# Designing a minibinder for MerD

The target is MerD, a helix-turn-helix transcriptional regulator from unclassified Betaproteobacteria.

Target sequence: MNAYTISKLARDSGFSAAVVHNYTQRGLLRPARCTPSGYRIYDIEALERLRLIQAGRKAGIPLAELEAICRALNEHDGVRLARSITAARSRITEVRAALDAFDGVLAALNRLPSAPNRERPPKVRGAVLTTHAI

Starting binder, 73 residues: MRHVSQDAYKFMLDEYKGNLSEAERREIESAFSEEERRLFREFKRFARRRGYRVGDGISEDEFKRLMREFERQ

Folding the sequences together gives this model.
């Protein structure tokens, strides 16, 4: 049987039970059913959803953007889903550009001369920084 | 078998208070892991040695004391 309590789902996904509960309240997850006594019973779709959320979080996508994707999936709303995916892909493009730009900054820092101590022979560039003017 | 999750705690409390029909109890129990089901069996043995049986209508405070004692095992 592919039934999950919150504790089993948390264990199998690697999220805490508190996070699984919070995601349910925010609409990122939906139980397959609730029992008369108020127990939430999840299925394999919930585990797959948590894996999607985990991958997005690891990629640096804000939770709010993942929430939009999850809600569109829950509602079977293809138009909202496409918009949410486009927004997430635009975010990925921005992050790639920012990473490239910062890598360039680090490369430039590695090339700084050891100007504060001119008495020494030149070192391999990028190992010593003089940053007062910054 | 030292830590009891919040949903496992609530489930065991509901069992001992007599709050669940047998059909509902079986459905919820089957959704827990085998490790958790083993924990439920161990707790039931522990509780029985102290005179507590499923469905007795235990008070929440008394159940809390019993559970804390169990977790210290």
């Amino acid at each position: 049987m592919n039934a999950y309590t919150i504790s089993k789902l948390a264990r199998d996904s690697g999220f805490s039970a508190a996070v699984v509960h919070n995601y349910t309240q925010r609409g990122l997850l939906r139980p397959a059913r609730c029992t008369p006594s108020g127990y939430r019973i999840y299925d394999i779709e919930a585990l797959e959803r948590l894996r999607l959320i985990q991958a997005g979080r690891k990629a640096g996508i804000p939770l709010a953007e993942l929430e939009a994707i999850c809600r569109a999936l829950n509602e079977h709303d293809g138009v909202r889903l496409a918009r949410s995916i486009t927004a997430a892909r635009s975010r990925i493009t921005e992050v790639r550009a920012a990473l490239d730009a910062f890598d360039g900054v680090l490369a430039a820092l590695n090339r700084l001369p050891s100007a504060p101590n001119r008495e020494r022979p030149p070192k391999v560039r990028g190992a010593v920084l003089t940053t007062h003017a910054i | 078998m030292r830590h009891v999750s919040q949903d496992a705690y609530k489930f065991m409390l509901d069992e001992y208070k007599g709050n669940l029909s047998e059909a509902e109890r079986r459905e919820i129990e089957s959704a827990f892991s085998e490790e958790e089901r083993r924990l439920f069996r161990e707790f039931k043995r522990f509780a029985r040695r102290r005179g507590y049986r499923v469905g007795d209508g235990i008070s929440e405070d008394e159940f809390k004391r019993l559970m804390r004692e169990f977790e210290r095992q």

The site combines a target helix bearing Ser7 and Arg11 with strands and loops bearing Thr5, Arg33, Thr35, Ser37, Tyr39 and Ile41. All structures and binding effects here are computed predictions, not laboratory measurements.

Mutations are always in the binder. Each candidate is built on the current lead, initially the starting design, and compared with it.

## Phe11→Tyr/Leu20→Ile/Glu24→Asp/Glu27→Lys

Q: Phe11 lies against target Tyr39, which Leu20 grazes. Glu24 hydrogen-bonds to target Thr35 and Ser37, and Glu27 forms a salt bridge with target Arg33. Do these mutations weaken binding?

A: Yes, predicted binding falls sharply, and no reliable pose emerges. Lys27 may repel the arginine, and the shorter Asp24 may miss its partners.

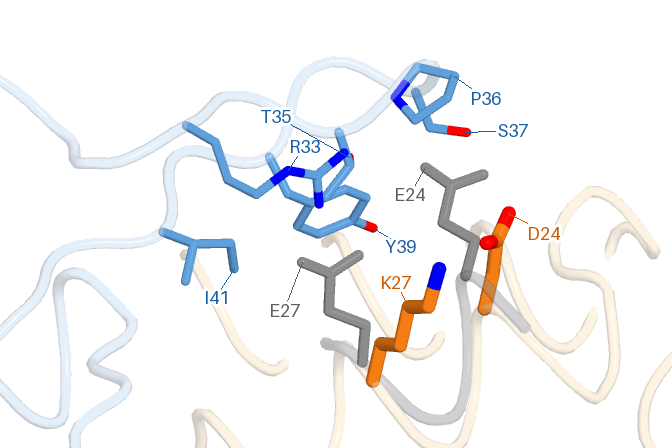
Glu24→Asp/Glu27→Lys overlaid on the lead's pose near target Arg33, Thr35 and Ser37, with old side chains gray, new ones orange and target residues blue. These views use one predicted model apiece and draw its polar contacts as dashes; a bond that most other predictions lack is treated as absent in the text.

## Ile28→Phe/Ala31→Ser/Glu34→Arg/Arg53→Ser

Q: Ile28 rests on target Thr35 and Tyr39. Ala31 touches target Ala3 and Tyr4 and shares a backbone hydrogen bond with Thr5. The others lack steady contacts. Does the interaction weaken?

A: Yes, greatly in the prediction, leaving the placement uncertain. Larger side chains at 28 and 31 may crowd the interface.

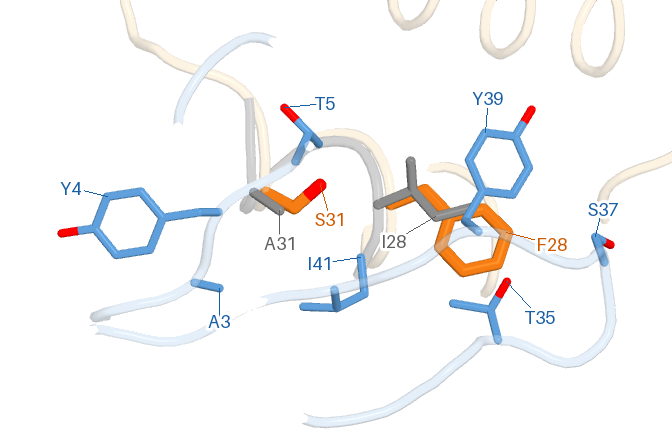
Ile28→Phe/Ala31→Ser overlaid on the lead's pose near target Tyr4, Thr35 and Tyr39.

## Asp7→Asn/Glu24→Asp/Phe32→Glu/Ser33→Gln

Q: Asp7 hydrogen-bonds to target Thr5, Ser7 and the backbone of Ile6 and Ser7. Glu24 holds target Thr35 and Ser37, Phe32 covers target Thr5, and Ser33 hydrogen-bonds to target Arg11. What consequence follows for binding?

A: Predicted binding becomes much weaker, with no dependable complex. Asparagine accepts hydrogen bonds less well than aspartate, but any of the four mutations could be responsible.

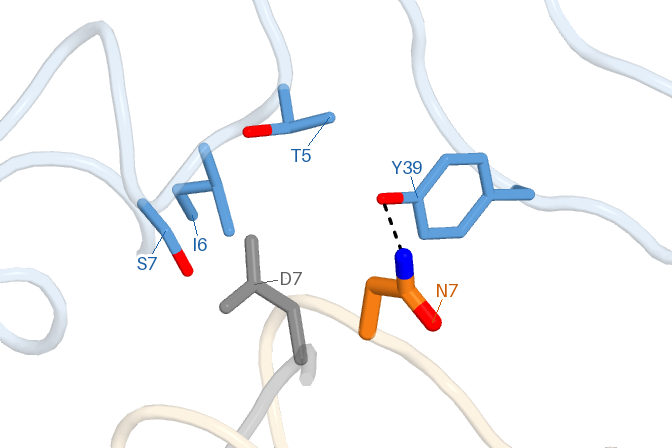
Asp7→Asn beside target Thr5, Ile6 and Ser7.

## Ala31→Val/Phe32→Tyr

Q: Both original residues meet the target's Ala3 to Thr5 stretch. Could you tell me whether this candidate binds more tightly or more loosely?

A: More loosely, the prediction says, and its pose is unsure. Branched valine may push the paired backbones apart, though tyrosine's added hydroxyl could also interfere.

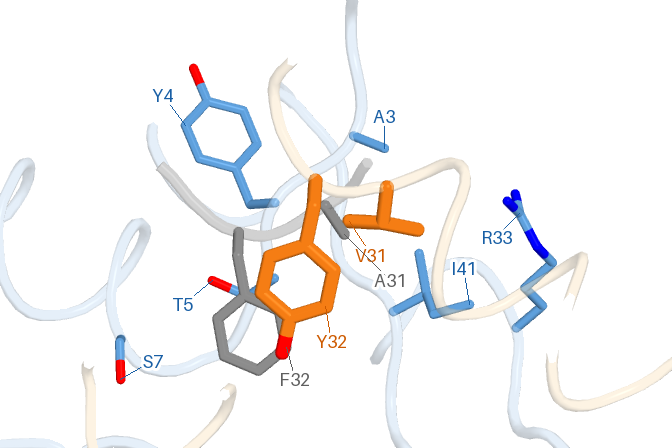
Ala31→Val/Phe32→Tyr near target Ala3, Tyr4 and Thr5.

## Asp7→Gly/Lys10→Arg/Phe11→Leu

Q: Asp7 bonds to the target around Ser7, while Lys10 and Phe11 flank target Tyr39 and hydrogen-bond to it through their backbone. Does this set weaken binding?

A: Yes, the predicted loss is large, and no pose is trustworthy. Glycine cannot supply aspartate's side-chain bonds and may also loosen the binder's first helix.

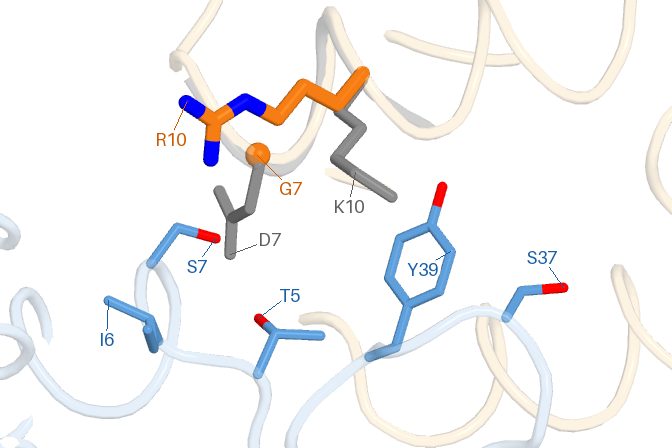
Asp7→Gly/Lys10→Arg overlaid on the lead's pose near target Ser7 and Tyr39.

## Glu27→Leu/Ala31→Met/Glu35→Trp

Q: Glu27 and Glu35 form salt bridges with target Arg33 and Arg11 respectively, and Ala31 sits against target Tyr4. Is the interaction weakened?

A: Yes, it is predicted to be far weaker, without a clear docking position. Two charge pairs are removed, and methionine may be too long for position 31.

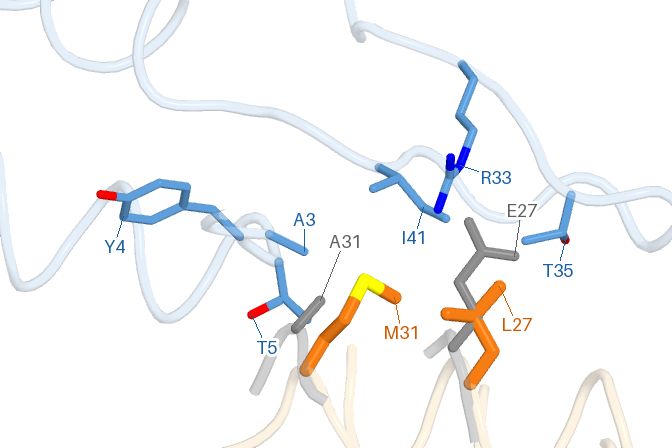
Glu27→Leu/Ala31→Met near target Tyr4, Arg33 and Ile41.

## Ser5→Thr/Lys10→Arg/Glu27→Ile

Q: Ser5 brushes target Ser7, Lys10 contacts target Tyr39, and Glu27 pairs with target Arg33. What happens to binding?

A: It becomes much weaker in the model, which finds no convincing arrangement. Isoleucine may give up the salt bridge without compensating contact, although the milder swaps could contribute.

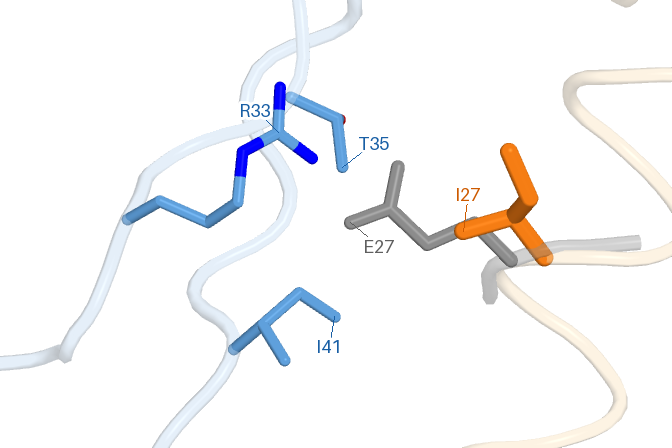
Glu27→Ile overlaid on the lead's pose near target Arg33, Thr35 and Ile41.

## Glu27→Gln/Ser33→Asp/Glu35→Met

Q: Glu27 engages target Arg33, while Ser33 and Glu35 engage target Arg11. Would this candidate hold on more tightly or more loosely?

A: Far more loosely, by prediction, with its position unresolved. The new aspartate apparently cannot make up for two neutralized glutamates.

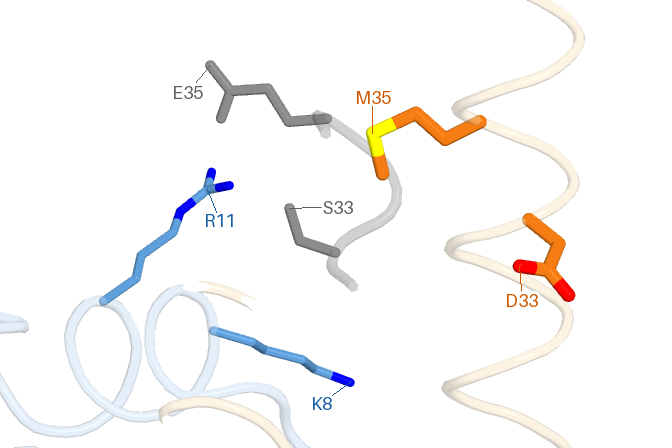
Ser33→Asp/Glu35→Met overlaid on the lead's pose near target Lys8 and Arg11.

## Glu36→Asp/Arg49→Glu/Gln73→Ser

Q: Glu36, in the binder's third helix, hydrogen-bonds to target Ser7. The other two have no steady contact. Do these mutations weaken binding?

A: No, predicted binding strengthens greatly, and this becomes the current lead. Asp36 forms a salt bridge with target Arg11 in place of the Ser7 bond. The shorter acid probably positions its charge better, though the two noncontacting mutations may share the credit.

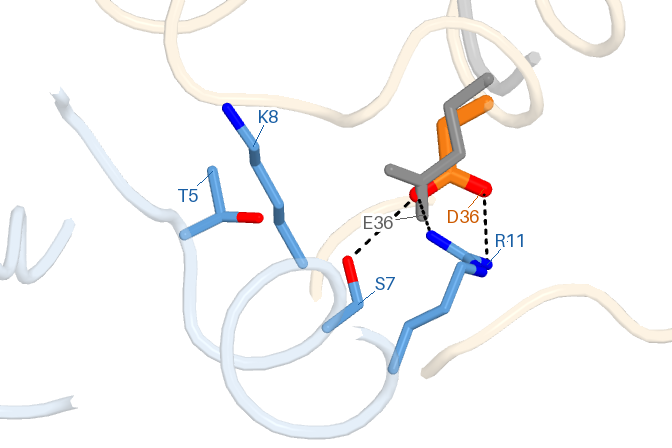
Glu36→Asp near target Ser7, Lys8 and Arg11.

## Glu27→Arg/Ile28→Asp

Q: In the binder's second helix, Glu27 pairs with target Arg33 and Ile28 nestles against target Thr35 and Tyr39. Does the interaction weaken?

A: Yes, severely in the prediction, and no credible pose remains. Arginine would face a like charge, while aspartate would put a charge where nonpolar packing was.

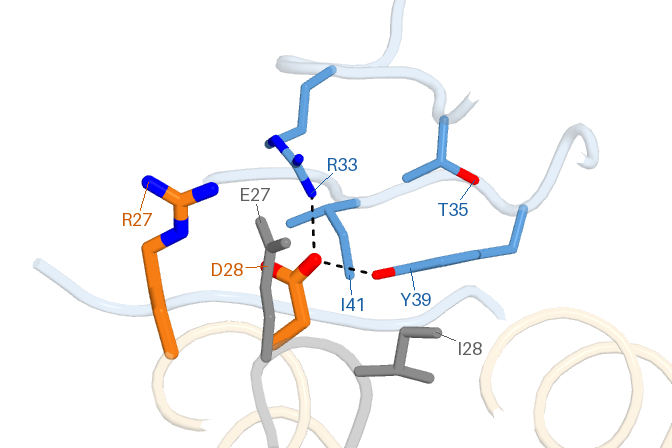
Glu27→Arg/Ile28→Asp near target Arg33, Thr35 and Tyr39.

## Met1→Gly/Asn19→Lys

Q: Met1 has no steady contact, and Asn19, in a loop, only skims target Ser37. What is the consequence for binding?

A: Predicted binding becomes stronger, making this the current lead. Gly1 stays uninvolved and Lys19 still only skims that serine, so the contacts do not explain the gain.

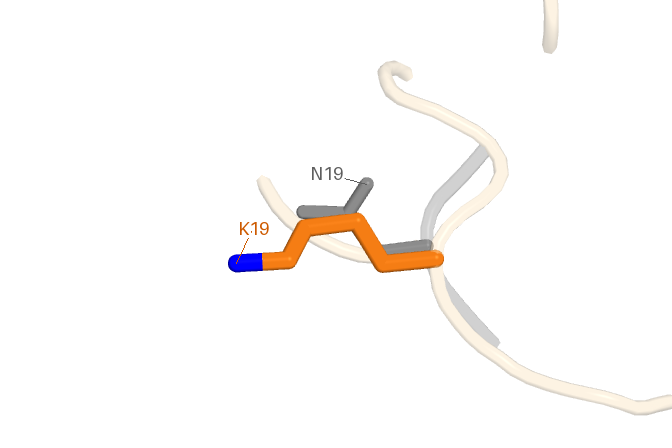
Asn19→Lys, with no target residue close enough to draw.

## Ser5→Asn/Glu27→Ala

Q: Ser5 lightly touches target Ser7, and Glu27 bridges to target Arg33. Is this candidate's grip tighter or looser?

A: Much looser, according to the model, which cannot place it reliably. Alanine is probably too small to replace the lost bridge with packing, though Asn5 may matter too.

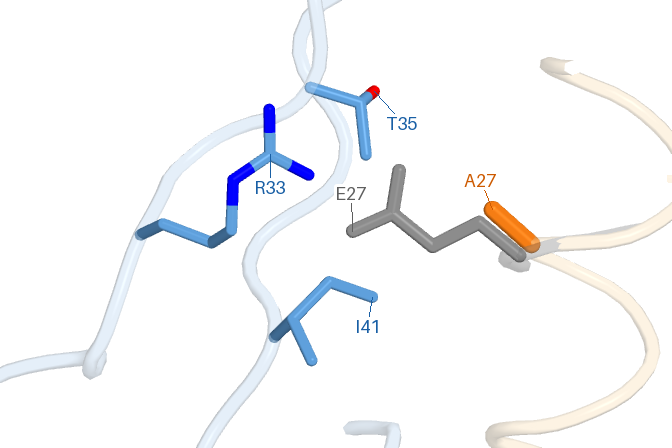
Glu27→Ala overlaid on the lead's pose near target Arg33, Thr35 and Ile41.

## Lys19→Leu/Ala31→Ser/Phe32→Ile

Q: Lys19 grazes target Ser37, Ala31 fits against target Ala3, Tyr4 and Ile41, and Phe32 covers target Thr5. Does this combination weaken binding?

A: Yes, a steep drop is predicted, with no settled pose. A hydroxyl may suit the snug spot at 31 poorly, and isoleucine lacks phenylalanine's broad face.

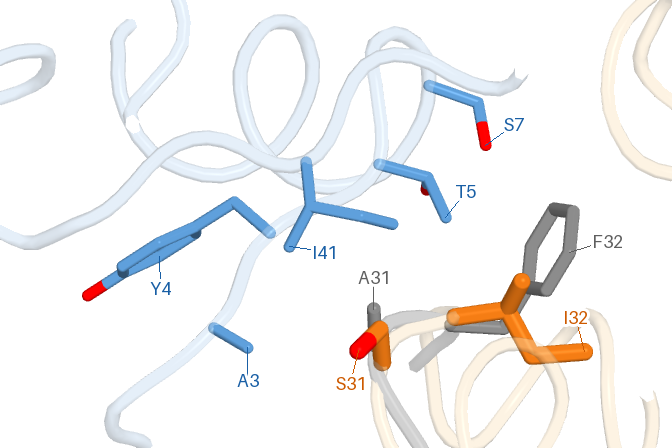
Ala31→Ser/Phe32→Ile overlaid on the lead's pose near target Tyr4, Thr5 and Ile41.

## Ser5→His/Ile28→Gly/Ala31→Glu

Q: Ser5 brushes target Ser7, Ile28 meets target Thr35 and Tyr39, and Ala31 adjoins target Tyr4 and Ile41. Does the interaction suffer?

A: Yes, heavily in the prediction, and the docking is doubtful. Glycine likely leaves a gap, while glutamate brings bulk and charge into a tight space.

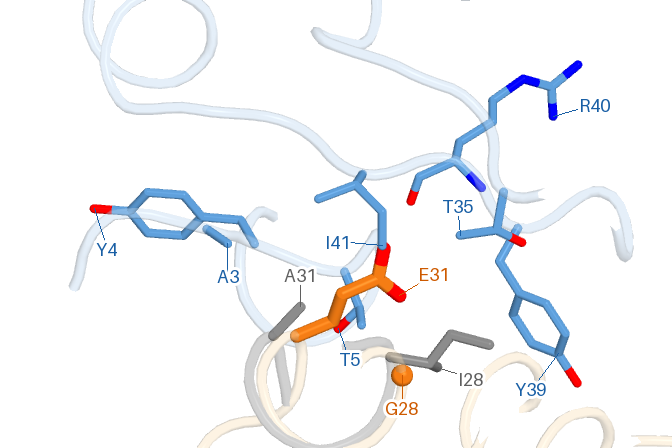
Ile28→Gly/Ala31→Glu overlaid on the lead's pose near target Tyr4, Tyr39 and Ile41.

## Leu13→Lys/Glu27→Tyr/Arg41→Glu/Lys64→Arg

Q: Only Glu27 has a steady contact, its salt bridge with target Arg33. How does binding respond?

A: It is predicted to strengthen, and this becomes the current lead. Tyr27 lies against target Arg33, Thr35 and Ile41, and binder Lys10 gains packing with target Tyr39. The broad ring plausibly repays the lost bridge as the smaller replacements could not. The other three still make no steady contact, but indirect help cannot be excluded.

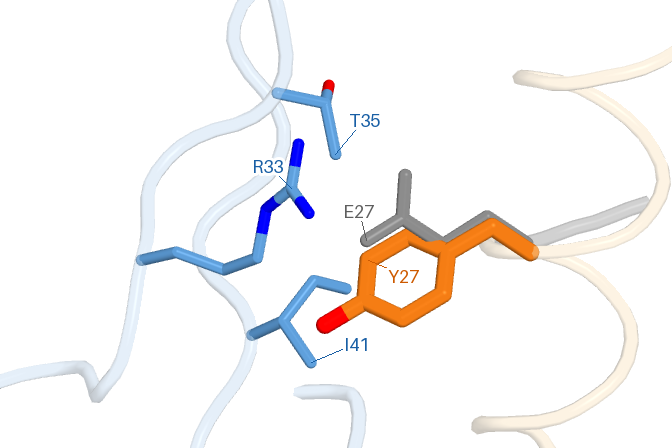
Glu27→Tyr beside target Arg33, Thr35 and Ile41.

## Phe11→Met/Asp36→Glu

Q: Phe11 contacts target Tyr39, and Asp36 pairs with target Arg11. Does this candidate bind more tightly or more loosely?

A: More loosely, the model predicts. Met11 keeps the same contacts and binder Ala31 gains a backbone hydrogen bond to target Thr5, but Glu36 trades the salt bridge for a bond to target Ser7. This supports a preference for aspartate, although methionine may also contribute.

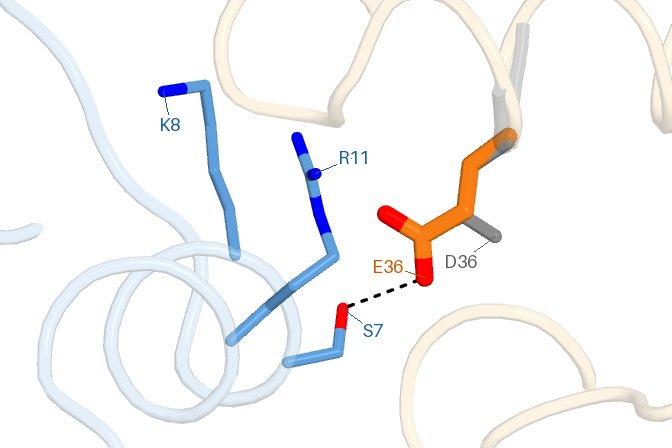
Asp36→Glu near target Ser7, Lys8 and Arg11.

## The resulting design

The best design carries Met1→Gly/Leu13→Lys/Asn19→Lys/Glu27→Tyr/Glu36→Asp/Arg41→Glu/Arg49→Glu/Lys64→Arg/Gln73→Ser. It is predicted to bind far better than the start, with a confidently modelled interface.

Final sequence: GRHVSQDAYKFMKDEYKGKLSEAERRYIESAFSEEDRRLFEEFKRFARERGYRVGDGISEDEFRRLMREFERS

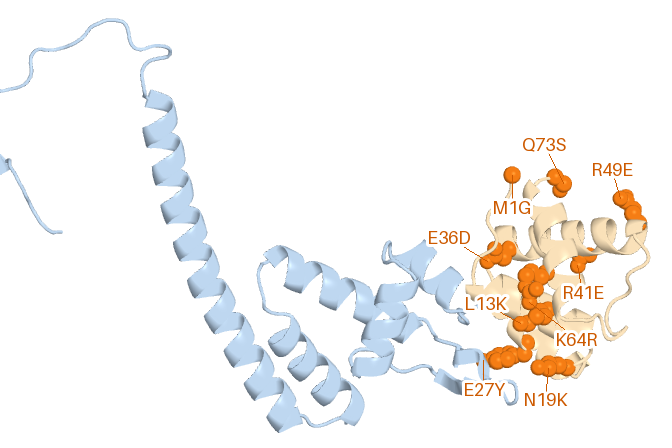
The final complex, with the target pale blue, the binder pale orange and side chains that differ from the start as orange spheres.

## What MerD wants from a binder

Every candidate combines mutations, so these preferences are inferences. The predictions favor acidic hydrogen-bond acceptors: binder Asp7 at the start of the target's Ser7 helix, and binder Glu24 at target Thr35 and Ser37. Target Arg11 suits a short acid at binder position 36, supported by Ser33.

Packing supplies the rest. Binder Lys10, Phe11 and Ile28 surround target Tyr39, with Asp14 adding a hydrogen bond. Tyrosine at binder position 27 spans target Arg33, Thr35 and Ile41, while the binder's small Ala31 and aromatic Phe32 fit the target's Ala3 to Thr5 stretch.

The predictions argue against enlarging Ala31, replacing Ile28, neutralizing Asp7 or shortening Glu24. At position 27, they disfavor positive charge and removing the acid without a broad ring to replace it.